The binder studied here covers the exposed face of several β-strands in a GerMN domain-containing protein from Actinomycetes, along with neighbouring loops and one side of a short helix. This surface mixes nonpolar side chains with arginines and accessible backbone groups. All structures and binding effects described here are computed, not measured.

Target sequence: MAATAALAGCGISDAGPRNAGAPAVGGLNREGSELVRVYFLTPDGPWPATRPAPPGAGPQQALDALLGGPTAQERARGLDTALPAGSRVGVQTSAGTVDLRLPWTVAELAGAAVSQLVCTAAAAPGIPGGKPPVDVVVRVHEAGFEGSPWEVGCDETGTVVPRGHAPSG

Starting binder, a 78-residue minibinder: SLSKENILKIVDIMENSKYGQLLIIDLETNEYYEAEIEEALEELKKGGVRAVFSDPNNIYELDIEDVEEIIYELKKLQ

Folding the sequences together gives this model.
Amino acid sequence: MAATAALAGCGISDAGPRNAGAPAVGGLNREGSELVRVYFLTPDGPWPATRPAPPGAGPQQALDALLGGPTAQERARGLDTALPAGSRVGVQTSAGTVDLRLPWTVAELAGAAVSQLVCTAAAAPGIPGGKPPVDVVVRVHEAGFEGSPWEVGCDETGTVVPRGHAPSG
Amino acid sequence: SLSKENILKIVDIMENSKYGQLLIIDLETNEYYEAEIEEALEELKKGGVRAVFSDPNNIYELDIEDVEEIIYELKKLQ
């Protein structure tokens, strides 16, 4: 099997075409399952839990895992979620970009819940373009709103920051 | 296998941080659980699993040699 060199926790670019044992995000396209980072919460802020995912897993699978909540072991370590139970988020990708179609408005969500969504999306495997998570643009489409989505990203600290360009063309 | 630099980084995280996470993942079923380093060695020797160590900033896949070296380095600190 020809494996592309592994990715750092901040995305694919750290691994590049290397065979050294550098850290990798998602364990992409190796002989085992891919890895995903799912952002839950601690009292000190967002915290990515690492989990295996089916081969070829992408942003939809990462968001589904997030909305499923922490496992028993993750909860025992103090991980929690601010996201409402029982919902699904629609996910589409393009080069360097993830579009999230929420069943809520952003106003219905705590800021921490928005961080969970955006950071999990930005760190997801399988985003075309190979950008590190800090360079991924996440477009957040609110329920019932037909205007321009929020264009945001996740920085190294798990903080949601503005991204994107002016909507005028 | 990992470089010596990465082995020592993992040891440092294990000794000086409470944020490390060590998973054992079944290669056929994708079932997983958190394990201690000695348990990971036992499971890797049986085969059919992968071992992954991570913290918020790092993810490392460990083979048997990596785990043996980590255990060796940890014992030197005790």

At the start, the binder's Y19 and P56 lie against target W47, its I25 and Y32 meet target P52, and its E34 pairs with R77 on the target's helix. Each round makes replacements in the current lead, the best design so far, and is judged against it.

## Round 1: I25 and I59

The binder receives I25→E and I59→Y. Both isoleucines sit on strands, I25 against target P52 and I59 against target A24 and R37. Predicted affinity falls sharply, and no reliable pose emerges. A charge beside the nonpolar proline ring may be costly, as may the bulkier tyrosine, but their effects cannot be separated. Neither is kept.

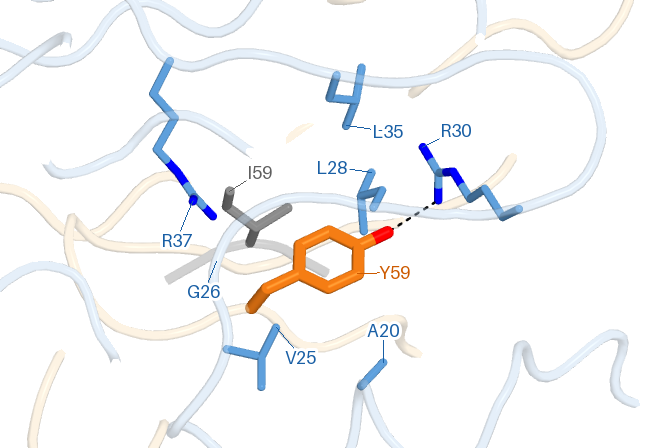
I59→Y near target L35 and R37, with the old side chain gray, the new one orange and target residues blue. The close-ups each come from a single predicted structure, whose polar contacts are dashed; the text follows the consensus of the predictions, so the two can differ.

## Round 2: L2 and I59

Next come L2→I, in a binder loop with no lasting target contact, and I59→L, at the residue touching target A24 and R37. Computed binding goes down, so the starting design stays. L59 reaches target L35, R37 and T50, but the binder shifts and its Y32 loses a hydrogen bond to target R51. Even isomers may differ enough in shape to disturb the fit.

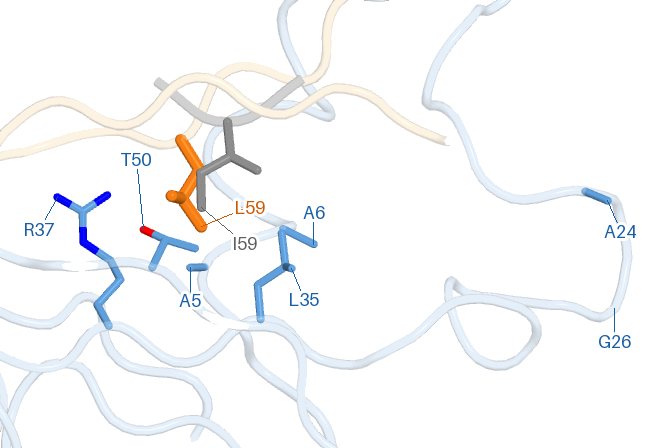
I59→L among target A24, L35, R37 and T50.

## Round 3: Y19, Q21 and N58

This round combines Y19→W, Q21→Y and N58→Y. The binder's Y19 rests on target W47, Q21 hydrogen-bonds to the backbone of target T50, and N58 grazes target R37. Predicted binding is reduced, and the set is dropped. W19 and Y21 preserve the old contacts, while Y21 adds target R77 and Y58 meets target A24 in a shifted pose. These contacts do not explain the decline.

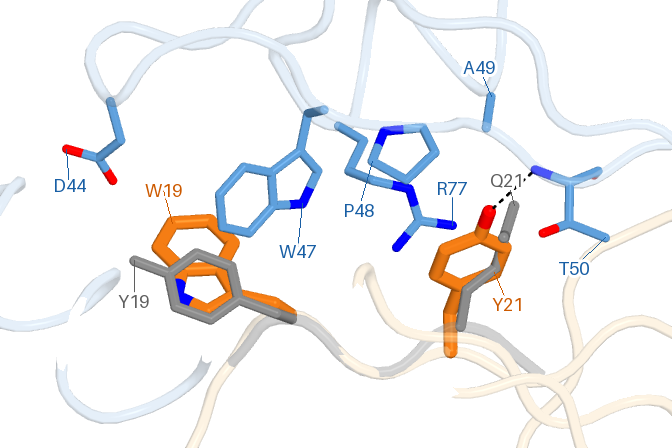
Y19→W and Q21→Y near target W47, T50 and R77, with the old binder overlaid on the new pose.

## Round 4: E61

The lone replacement E61→D shortens an acidic side chain on the binder's fourth strand that only brushes target R30. Predicted binding is essentially unchanged, and the current lead stands. D61 has no lasting contact with the target, suggesting that this position contributes little.

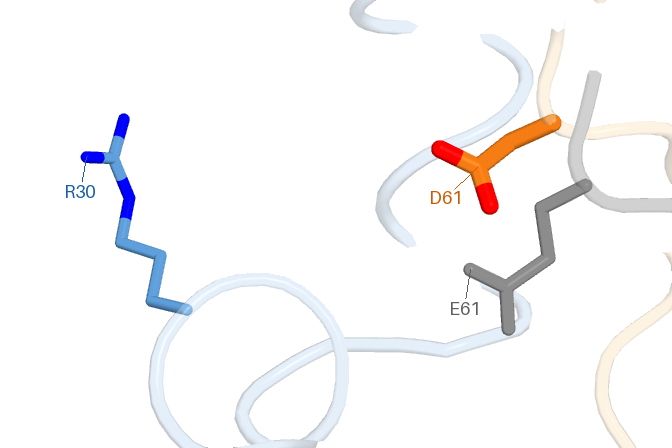
E61→D beside target R30.

## Round 5: Y32 and R50

Here the binder takes Y32→F and R50→N. Y32 lies on target R51 and P52 and hydrogen-bonds to R51, while R50 touches target G32 and bonds to the backbone of S33. Predicted affinity holds about level, and the pair is not adopted. F32 retains the packing without the hydrogen bond, and N50 barely reaches target N29. Both lost bonds appear dispensable here.

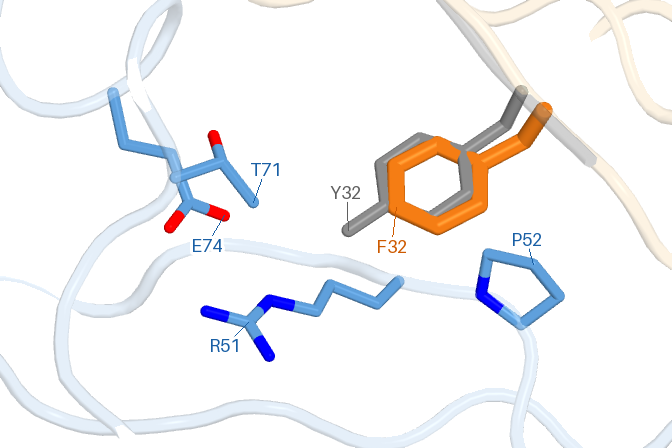
Y32→F beside target R51 and P52.

## Round 6: Y19, Q21 and E34

Y19→V, Q21→R and E34→N alter the binder residues that contact target W47, T50 and R77, respectively. Computed binding goes down steeply, with no dependable pose, and all three are discarded. Valine offers tryptophan less surface, and adding an arginine while removing an acid could create repulsion near target R77, though no single cause is isolated.

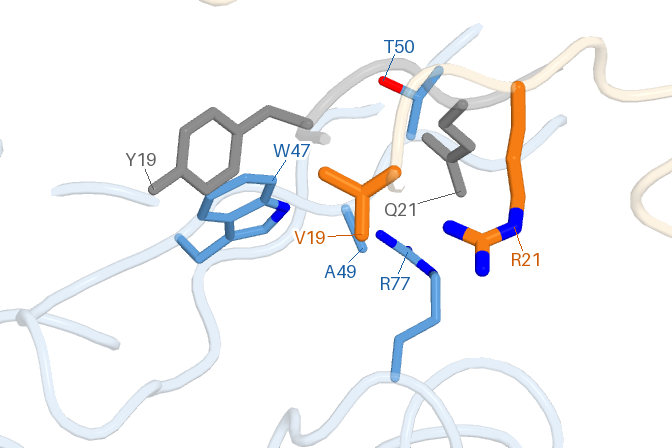
Y19→V and Q21→R near target W47, T50 and R77, with the variant overlaid on the earlier pose.

## Round 7: Q21 and P56

The replacements are Q21→M and P56→R. Binder Q21 bonds to the backbone of target T50; P56, in a loop, rests on target W47 and P48 and bonds through its backbone to R37. Predicted affinity rises, making this the current lead. M21 trades its hydrogen bond for packing on target R77. R56 keeps the R37 and W47 contacts and bonds to the backbones of target P46 and T157. Its longer reach plausibly helps, although methionine may share the credit.

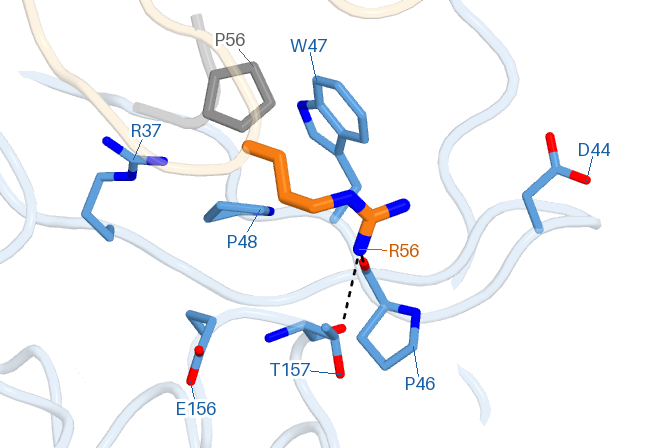
P56→R among target R37, P46, W47 and T157.

## Round 8: Y32 and L44

Y32→N removes the binder ring lying on target R51 and P52, while L44→T changes a helix residue with no steady target contact. Predicted affinity decreases, and neither is retained. N32 touches P52 but no longer R51. Since phenylalanine was tolerated, the ring probably matters more than the hydroxyl, though T44 could also unsettle the binder's fold.

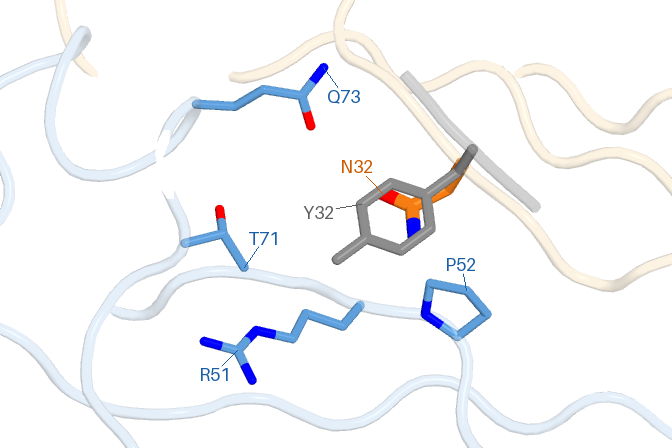
Y32→N next to target R51 and P52.

## Round 9: I25 and E34

Binder I25, against target P52, undergoes I25→L, and the salt-bridge partner of target R77 undergoes E34→K. Predicted binding is greatly reduced, leaving no trustworthy pose, and the current lead remains. Lysine facing arginine is a likely source of repulsion, but leucine may also fit less well than the β-branched isoleucine.

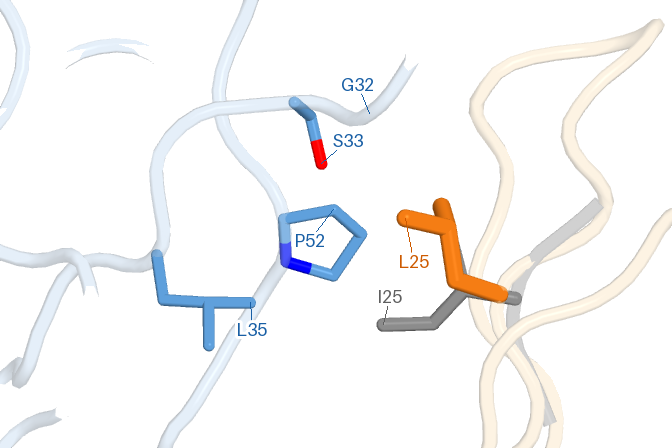
I25→L near target L35 and P52, with the variant overlaid on the earlier pose.

## Round 10: I25 and S54

I25→Q changes the same binder contact with target P52, and S54→R replaces a strand residue hydrogen-bonded to target T50. A large fall in predicted affinity follows, again without a credible pose, so both are set aside. Glutamine makes a nonpolar contact polar, while arginine may be too large for the serine's space and repelled by nearby target arginines.

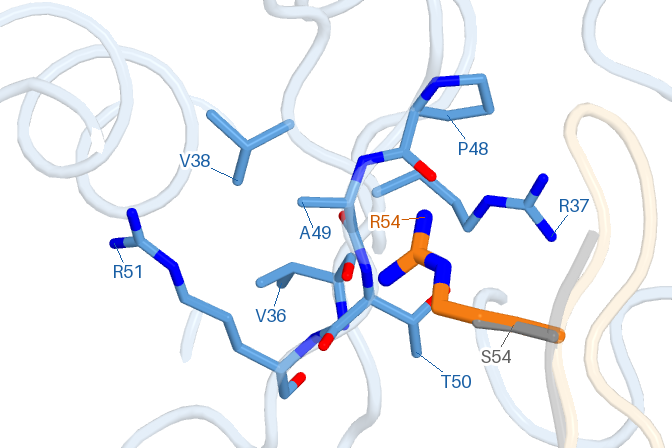
S54→R near target R37, T50 and R51, with the variant overlaid on the earlier pose.

## Round 11: V52 and N57

The binder's V52 rests on target L35, and its loop residue N57 skims target A20, R37 and E156. With V52→F and N57→S, computed binding goes down markedly, and the pair is rejected. F52 still meets L35 and S57 touches E156, but the pose moves and binder N30 loses its hydrogen bonds to target S33 and A53. The larger ring may be levering this edge away.

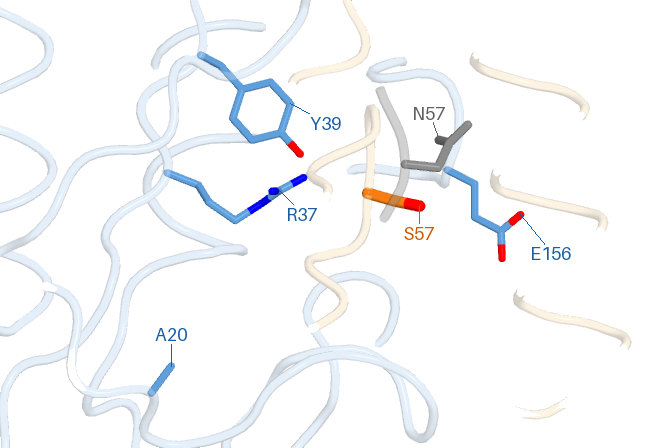
N57→S near target R37, Y39 and E156.

## Round 12: E34

E34→Q, made alone, neutralizes the binder strand residue that forms a salt bridge with target R77. Predicted binding is improved, and the replacement is carried forward. Q34 packs against target Q73 and hydrogen-bonds to it through its own backbone. The salt bridge is thus not essential, and a close fit against the helix may count for more.

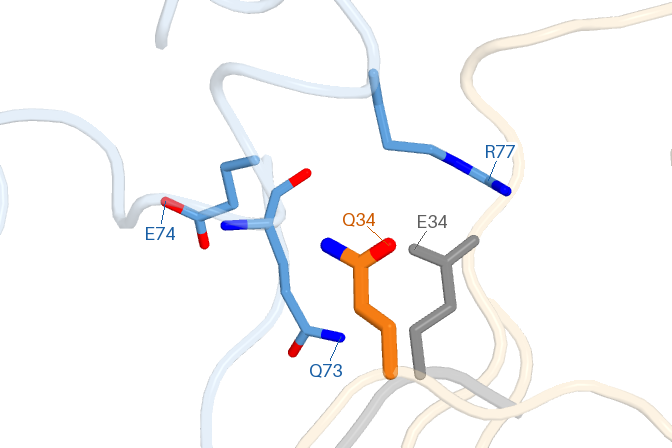
E34→Q facing target Q73 and R77.

## Round 13: G20, M21 and Q34

The binder now takes G20→Y, M21→Q and Q34→D. G20 makes a backbone hydrogen bond to target R77, M21 by now only grazes target R77 and L79, and Q34 contacts target Q73. Predicted affinity increases, and all three enter the current lead.

In the shifted pose, Y20 hardly touches the target. Q21 regains its bond to the target T50 backbone and packs on T50 and R77. D34 holds the Q73 contacts while restoring the R77 salt bridge. Engaging both helix residues may help, though the credit cannot be divided.

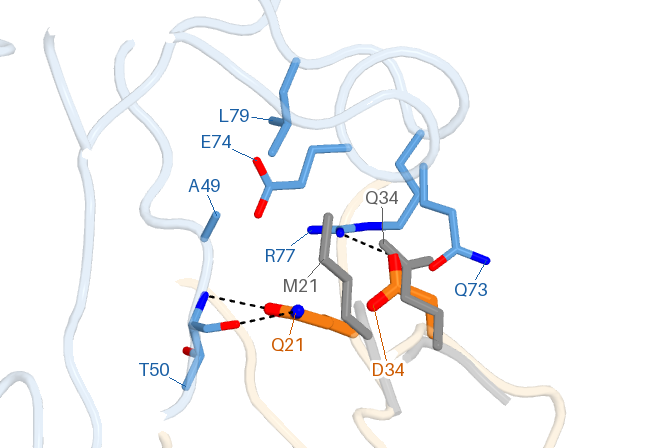
M21→Q and Q34→D near target T50, Q73 and R77.

## Round 14: L23 and Y60

L23→W enlarges a binder strand residue lying on target T50 and R51, and Y60→E removes a ring that touches target P17. Computed binding goes down by a wide margin, and neither survives. W23 hydrogen-bonds to target T50 and also reaches P52 and E74, but the pose shifts, binder Q21 loses its packing, and E60 finds no steady partner. Crowding by tryptophan or loss of the tyrosine could outweigh the new contacts.

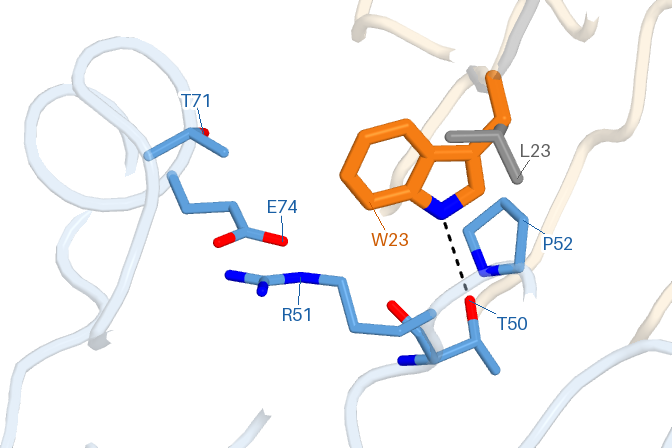
L23→W among target T50, R51, P52 and E74, with the old binder overlaid on the new pose.

## Round 15: R56 and E61

R56→Y is paired with E61→D. Binder R56 touches target W47 and bonds to R37, P46 and T157, whereas E61 has no lasting contact. Predicted affinity rises, and both are kept. Y56 preserves the backbone bond to target R37, packs against Y39, W47, P48 and T157, and bonds to the backbones of T157 and G158. Because E61→D alone was neutral earlier, the tyrosine probably drives the gain, its ring suiting this aromatic patch.

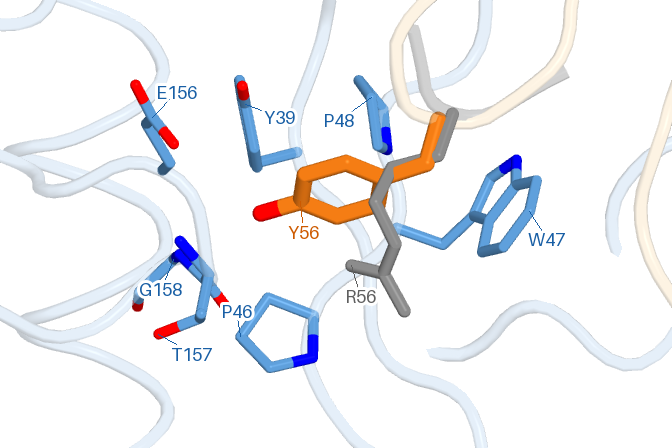
R56→Y among target Y39, W47, P48, T157 and G158.

## The resulting design

The best design overall comes from round 15 and differs from the start by G20→Y, E34→D, P56→Y and E61→D. Its predicted binding is greatly improved over the start, and its interface is modelled with confidence.

Final binder: SLSKENILKIVDIMENSKYYQLLIIDLETNEYYDAEIEEALEELKKGGVRAVFSDYNNIYDLDIEDVEEIIYELKKLQ

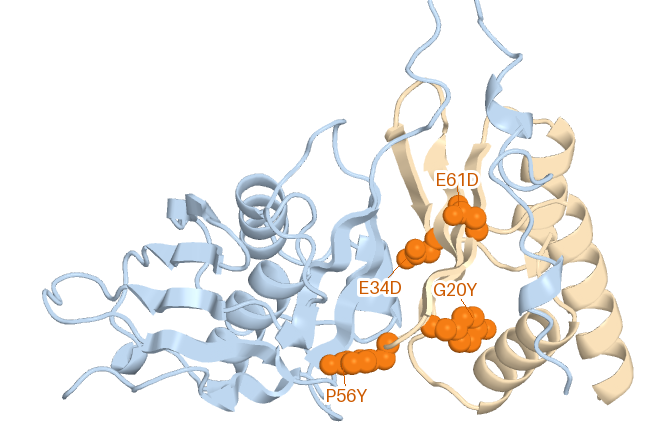
The whole final complex, with the target pale blue, the binder pale orange and side chains that differ from the start as orange spheres.

## What this target wants

The predictions favor aromatic binder residues around target W47: tyrosine at 19, and at 56 a tyrosine that both packs and reaches backbone groups. Another ring at binder position 32 suits target R51 and P52. Toward the target's helix, they favor a residue at 34 that fits against Q73, either glutamine or an aspartate that also pairs with R77.

Across the target's strands, the best model retains binder L23, I25, V52 and I59 for packing, with Q21 and S54 bonding to target T50. Most were changed only alongside other residues, so their individual importance is uncertain. With that caveat, the predictions argue against bulky side chains at binder positions 23, 52 and 54, polar ones at 25, and positive charge facing target R77. Extra contacts alone do not ensure better predicted binding.